# Mutating a minibinder against a Nocardia DUF397 protein

The target is the DUF397 domain-containing protein from Nocardia uniformis: MNTSTTAPRSGWFKASFSSQSSNCVEVRFGEASVLIRDSKYHGDPFRQPVVSIPTAIWESFLKIVTGTPVDATVIQRLPVIDRDEGTGRTAIRDLHGVCLVYTADEWMAFTAGIYAGEFTPAAA

The starting minibinder is: QALSPRDRYAFDLLAARVIVRSLADSRSARELERRLLDFVEREGLAESIRSPEGRAAVAERFLRAIQ

A model of the two together, with the target as the first chain:
């Protein structure tokens, strides 16, 4: 049986702007999906929350992170991004209820990576 | 003078763009972010940074000013 969702943690990467600490947004490019996880997680790997975004709309997700307009019908298929104004934390919540929460610094490093082209498939 | 809470995400997007454009290291990035915040507040640019076009323009203006 061949399932990419049960594979070891090969292929995960983070923005070059992230600190060398373990606290960051991690991304893996899969064939059908792009996966997002939190490097801070220390629990059971089989229970680690992972946000999954169809590859076809991954670049639309990067646009909503950077505040670039995206068609409303596509937005409905993407995780919701919510900034807590009091703490500065950013949460992403997918359609299955998976939620990842990042500090402002972790999210800013991810955003800087987007601007630097580090998360676009065009580099492949 | 301080940015509203709803504008803080927009400012973080601007700051990320400036940090990438300036190739700042982590220590320099914090100081650059502080100077950028002062610039945005002093020049009354909170509304300008709400759009991606406005953020790009403000980033360019700021980077020229600190050359």
């Amino acid at each position: 049986m061949n399932t990419s969702t049960t594979a070891p943690r090969s292929g995960w990467f983070k923005a070059s702007f992230s600190s060398q600490s373990s606290n960051c947004v991690e991304v893996r490019f899969g064939e059908a999906s792009v996966l997002i996880r939190d490097s801070k997680y220390h629990g059971d790997p089989f229970r680690q929350p992972v946000v999954s975004i169809p590859t076809a709309i991954w670049e639309s997700f990067l646009k909503i992170v950077t505040g670039t307009p995206v068609d409303a019908t596509v937005i409905q298929r993407l995780p919701v991004i919510d900034r807590d104004e009091g703490t500065g934390r950013t949460a992403i919540r997918d359609l299955h209820g998976v939620c990842l929460v990042y500090t402002a610094d972790e999210w800013m490093a991810f955003t800087a990576g987007i601007y630097a082209g580090e998360f676009t498939p065009a580099a492949a | 003078q301080a940015l509203s809470p709803r504008d803080r995400y927009a400012f973080d997007l601007l700051a990320a763009r400036v940090i990438v454009r300036s190739l700042a290291d982590s220590r320099s990035a914090r100081e650059l972010e502080r100077r950028l915040l002062d610039f945005v507040e002093r020049e009354g640019l909170a509304e300008s940074i709400r759009s991606p076009e406005g953020r790009a323009a403000v980033a360019e203006r700021f980077l020229r000013a600190i050359q």

All structures and outcomes here are predictions from a structural model, plausible but not confirmed by measurement.

## Helix 1 and the target's helical surface

In step 1, D12E/A16G is predicted to be very harmful. Both positions lie on binder helix 1, where D12 forms a salt bridge with target R83 and leans on target M108, while A16 nestles against target T111, A112 and Y115. The mutant has no reliable docking arrangement. Glycine removes a packing methyl group and favors helices less, a possible cause, though this pair cannot separate the two mutations.

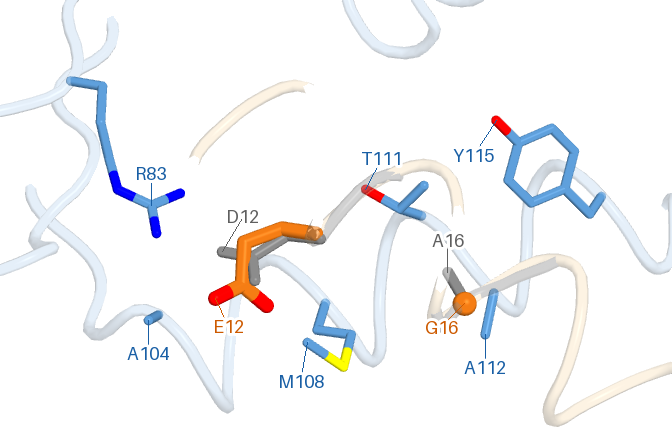
D12E/A16G overlaid on the parent's pose near target R83, M108, T111 and Y115, with old side chains in gray, new ones in orange and target residues in blue. Each close-up shows one of several predicted models, with close polar atoms joined by dashes; some don't hold up in repeat predictions, and the text doesn't count them.

Step 2, R17F/R55H, is predicted to be harmless but brings no gain, so the parent stays. The new ring at binder position 17 rests on target Y115, as the arginine did. On binder helix 4, H55 gives up the hydrogen bond from R55 to the backbone of target T66 and only grazes Y115. Neither arginine appears essential.

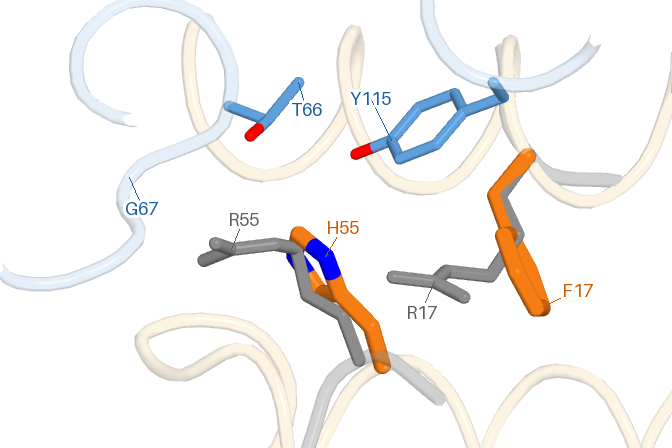
R17F/R55H beside target T66, G67 and Y115.

Y9D/R17Q comes in step 3 and is predicted to do great harm. Binder Y9 hydrogen bonds to target W107 and the backbone of target V65, while its ring lies against R83 and W107. Aspartate has neither that reach nor that flat surface, and the model cannot place the mutant with confidence. Since position 17 has already tolerated one replacement, Y9D is the likelier cause.

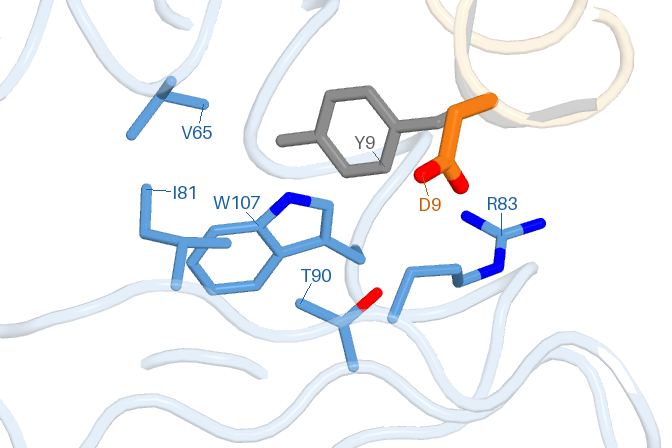
Y9D superimposed on the parent's pose among target V65, R83 and W107.

Step 4 makes R21E, which is predicted to be helpful and becomes the new parent. This helix 1 position holds no lasting contact with the target as either arginine or glutamate, so direct contacts do not explain the gain. The charge reversal might improve the binder's own electrostatics, but that is a guess.

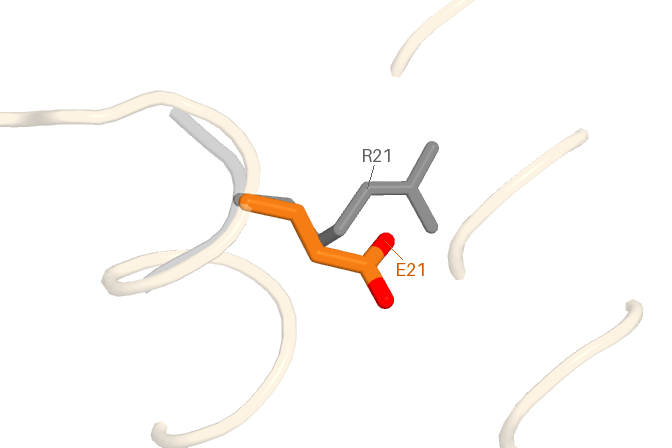
R21E on the binder, with no target residue near enough to draw.

For V20N in step 5, the prediction is severe harm. Binder V20 sits in a hydrophobic patch made of target F17, A112, Y115 and A116, and with asparagine no convincing complex forms. This single mutation points clearly to position 20. Presumably a polar amide pays to shed its water there and finds few hydrogen bond partners in return.

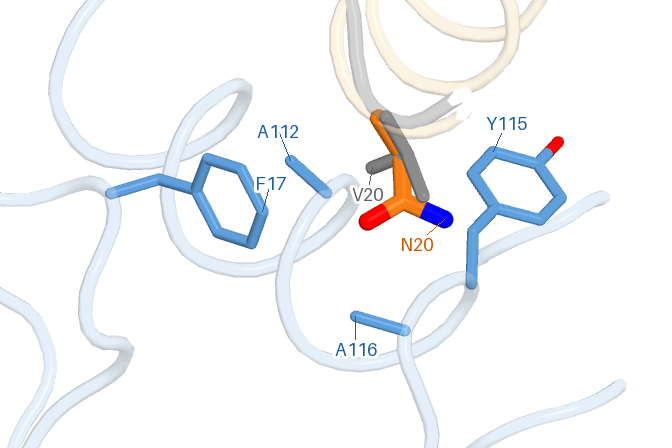
V20N laid over the parent's pose, with target F17, A112, Y115 and A116.

## Helix 1 and its flanks on helices 2 and 4

Step 6 combines Y9F/R30F and is predicted to be strongly harmful. Phenylalanine keeps the ring at binder position 9 but lacks the hydroxyl for hydrogen bonding to target V65 and W107. On binder helix 2, R30 forms a salt bridge with target D105 in this parent, which phenylalanine cannot do. The docking becomes uncertain, and either loss could be responsible.

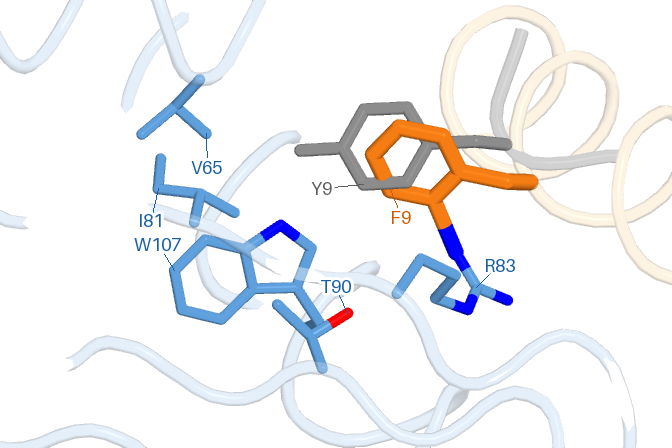
Y9F with target V65, I81, R83, T90 and W107.

A15S/A16E, in step 7, is also predicted to be very harmful. Binder A15 only brushes target M108, whereas A16 fits closely against target T111, A112 and Y115. The mutant finds no dependable placement. A long, charged glutamate seems poorly suited to a space that holds a methyl group, although serine at 15 may also weaken the helix.

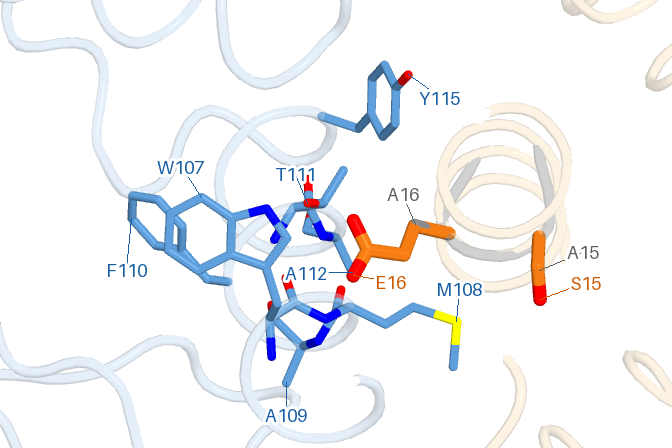
A15S/A16E overlaid on the parent's pose near target M108, T111, A112 and Y115.

In step 8, L13F/R30M carries a prediction of serious harm. Binder L13 lies against target T66 and T111, where a rigid aromatic ring may be too bulky. Methionine at 30 keeps much of arginine's length but has no charge to pair with target D105. With no trustworthy complex to inspect, the two effects stay entangled.

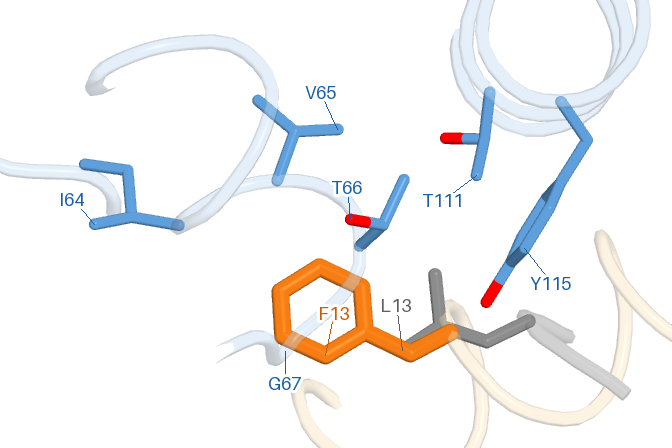
L13F next to target V65, T66, T111 and Y115.

Step 9 brings R8Y/P52N, predicted to be highly harmful. Both binder residues are peripheral: R8 on helix 1 just reaches target R83, and P52 on helix 4 skims target G67 and T68. Such light contacts do not explain why the binder loses its defined position. An effect on its own fold is one possibility.

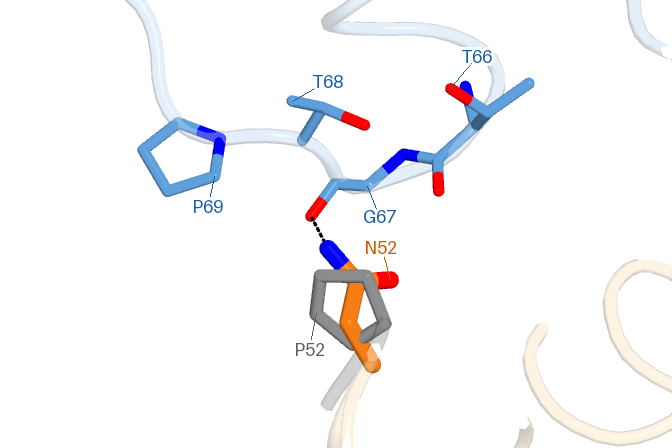
P52N beside target T66, G67, T68 and P69.

With A16S/R30L in step 10, the model again predicts great harm. Serine adds a hydroxyl where binder A16 meets target T111, A112 and Y115, and leucine removes the charge that pairs with target D105. No clear binding mode emerges. All three variants that replace R30 fare badly, which suggests it matters, but each also alters a contact on helix 1.

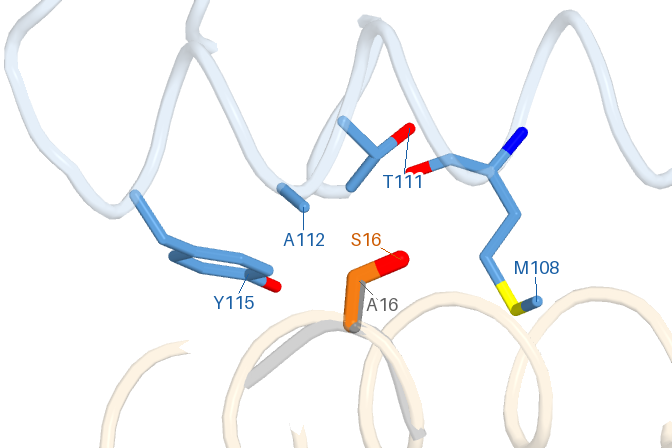
A16S placed on the parent's pose, with target M108, T111, A112 and Y115.

## Around target M108 and T111

The step 11 pair, L13Q/A15G, is predicted to be very harmful. Glutamine puts a polar amide where binder L13 offers hydrocarbon to target T66 and T111, and glycine removes the methyl that grazes target M108. The model cannot settle on a complex. Poorer packing and a more flexible helix are both reasonable explanations.

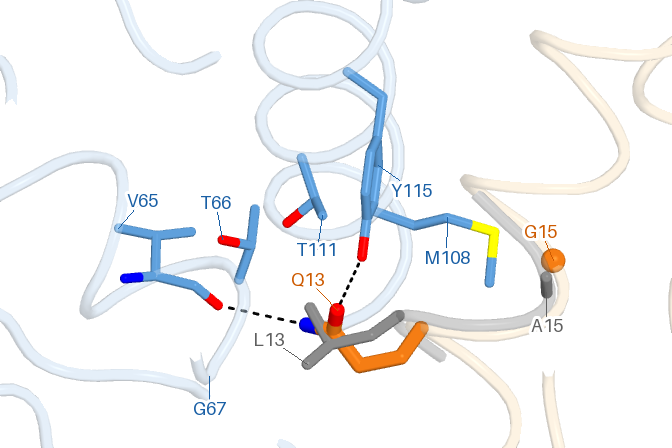
L13Q/A15G near target T66, M108 and T111.

Step 12 pairs D12E/A16S, and the combination is predicted to be helpful, so both mutations join R21E in the parent. Binder E12 keeps the salt bridge with target R83 and, being one methylene longer, also rests on target M108, which D12 does not do in the R21E design. Binder S16 retains the packing against target T111, A112 and Y115 while adding hydrogen bonds to T111 and the backbone of M108.

Serine seems small enough to fit while giving its hydroxyl partners, though neither mutation is tested alone. Both appeared in harmful pairs earlier, which shifts suspicion toward A16G in step 1 and R30L in step 10. A poor result for a pair need not rule out each of its members.

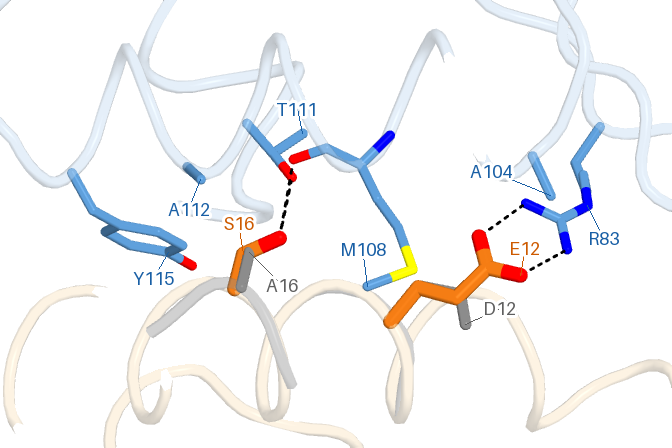
D12E/A16S with target R83, M108, T111, A112 and Y115.

In step 13, E33A alone is predicted to be severely harmful. Binder E33 reaches from helix 2 to lie against target M108, and the alanine variant no longer docks convincingly. The modelled contact is packing rather than a salt bridge, so glutamate's length may be what counts, helping to cover a methionine that alanine is unlikely to reach.

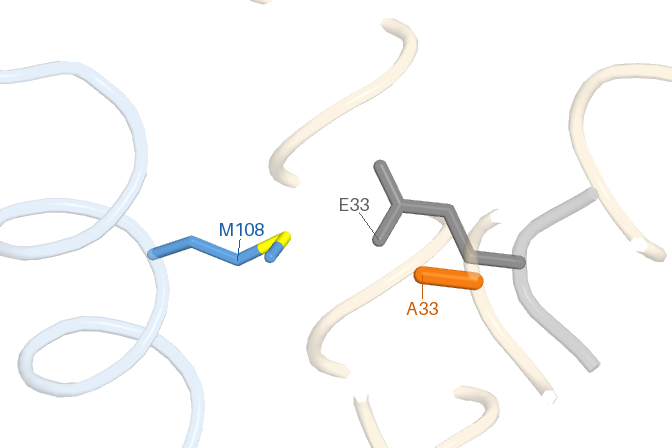
E33A beside target M108.

## The target W107 site and the interface rim

Step 14 tests Y9F by itself, and it is predicted to be very harmful. Binder F9 still touches target R83, but the hydrogen bonds to target V65 and W107 disappear, along with the packing on W107. The two side chains differ only by a hydroxyl, so this is the cleanest evidence that the polar tip of Y9 matters. It also suggests that Y9F could account for step 6 without any contribution from R30F.

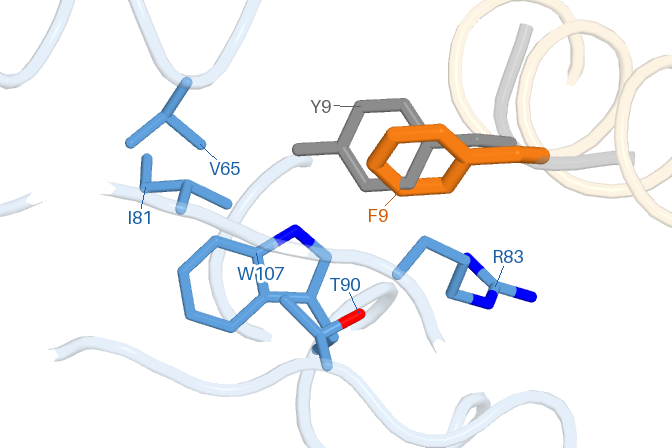
Y9F among target V65, R83 and W107.

Y9F/A15G follows in step 15, with major harm predicted. The binder gives up both the hydroxyl that bonds to target V65 and W107 and the methyl near target M108. Y9F alone still yields a defined complex, but this pair does not, hinting that glycine has a cost of its own.

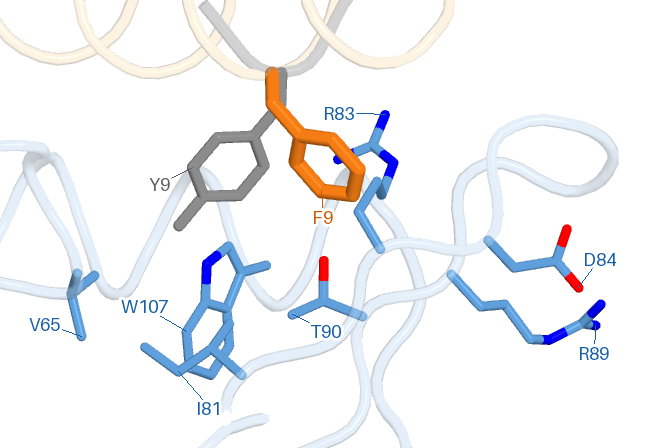
Y9F superimposed on the parent's pose near target V65, R83, T90 and W107.

Step 16 isolates A15G, which is predicted to be strongly harmful. Binder A15 makes only glancing contact with target M108, seemingly too little to explain why the docking becomes unreliable. More likely, glycine loosens the helix that presents Y9, E12, S16 and V20 to the target. This also means step 11 says little about L13Q itself.

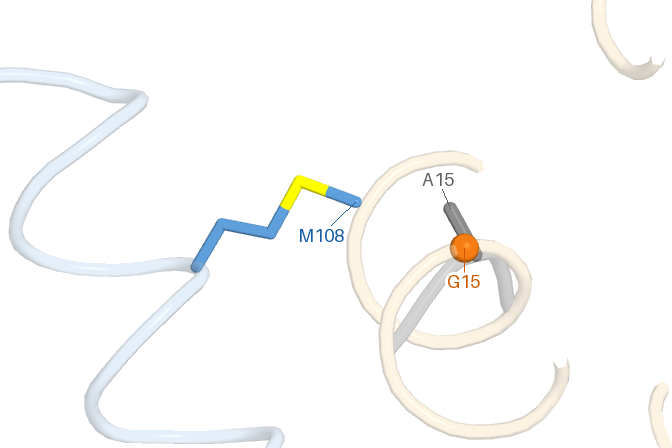
A15G next to target M108.

In step 17, Y9F/P52A is predicted to be harmful, though less drastically than Y9F alone. Binder F9 again lacks both hydrogen bonds, but here its ring stays against target W107 as well as R83. At binder position 52, faint contacts with target G67, T68 and P69 give way to equally faint ones with T66 and G67. Alanine may let the binder settle slightly differently, without making up for the missing hydroxyl.

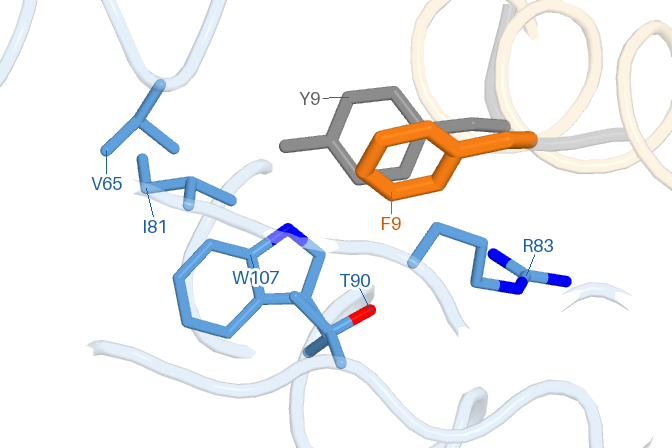
Y9F surrounded by target V65, I81, R83, T90 and W107.

Step 18, A46L, is predicted to do great harm. This position on binder helix 3 has no persistent contact with the target before or after, so the interface offers no direct explanation. The larger leucine might disturb how the binder's helices fit together.

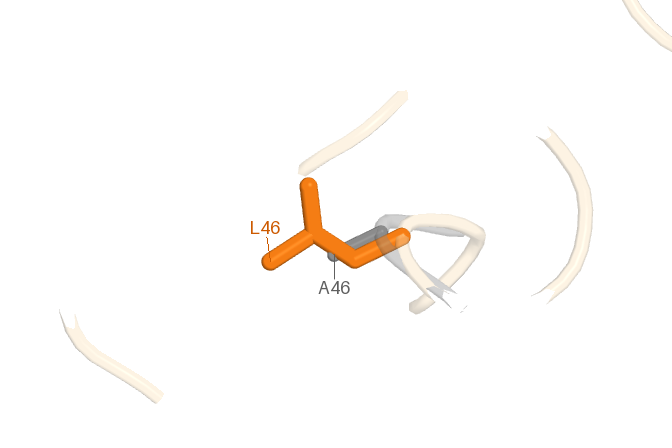
A46L on the binder, with no target residue close enough to show.

## What the target wants from a binder

The best design is the one from step 12, which carries D12E/A16S/R21E. It is predicted to be far better than the start, and its interface is modelled with confidence.

Its sequence is: QALSPRDRYAFELLASRVIVESLADSRSARELERRLLDFVEREGLAESIRSPEGRAAVAERFLRAIQ

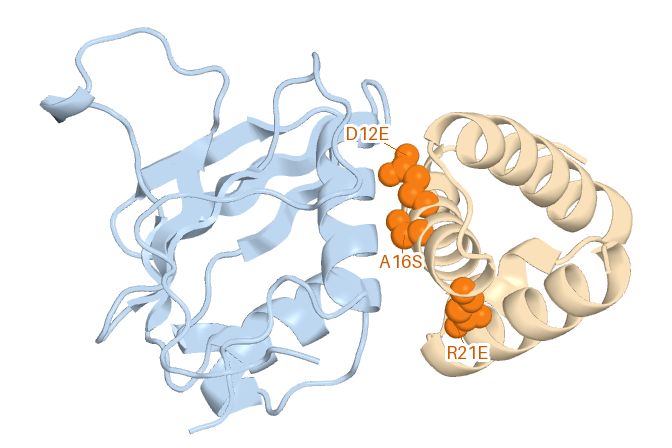
The whole final complex, with the target in pale blue, the binder in pale orange and side chains that differ from the start as orange spheres.

The predictions favor an interface carried by binder helix 1. Position 9 wants tyrosine, whose ring lies against target R83 and W107 and whose hydroxyl can bond to W107 and the V65 backbone. Position 20 wants a hydrophobic side chain such as valine for the patch of target F17, A112, Y115 and A116. Between them, the preferred pair is glutamate at 12, reaching target R83 and M108, and a small serine at 16, bonding to target T111 and the M108 backbone.

Around this core, the model favors keeping binder E33 against target M108, alanine at 15 and 46, and glutamate over arginine at 21. Retaining binder L13 and R30 is prudent but less well supported, since neither is changed alone and the R30 salt bridge is not among the final design's contacts. Positions 17 and 55 look more forgiving.

The predictions argue against removing the Y9 hydroxyl, putting glycine in the middle of helix 1, placing a polar amide at 20, trimming 33 to alanine or adding bulk at 46, and probably against a large charged residue at 16. Positions 15, 21 and 46 show that a residue with little or no target contact can still change the predicted outcome.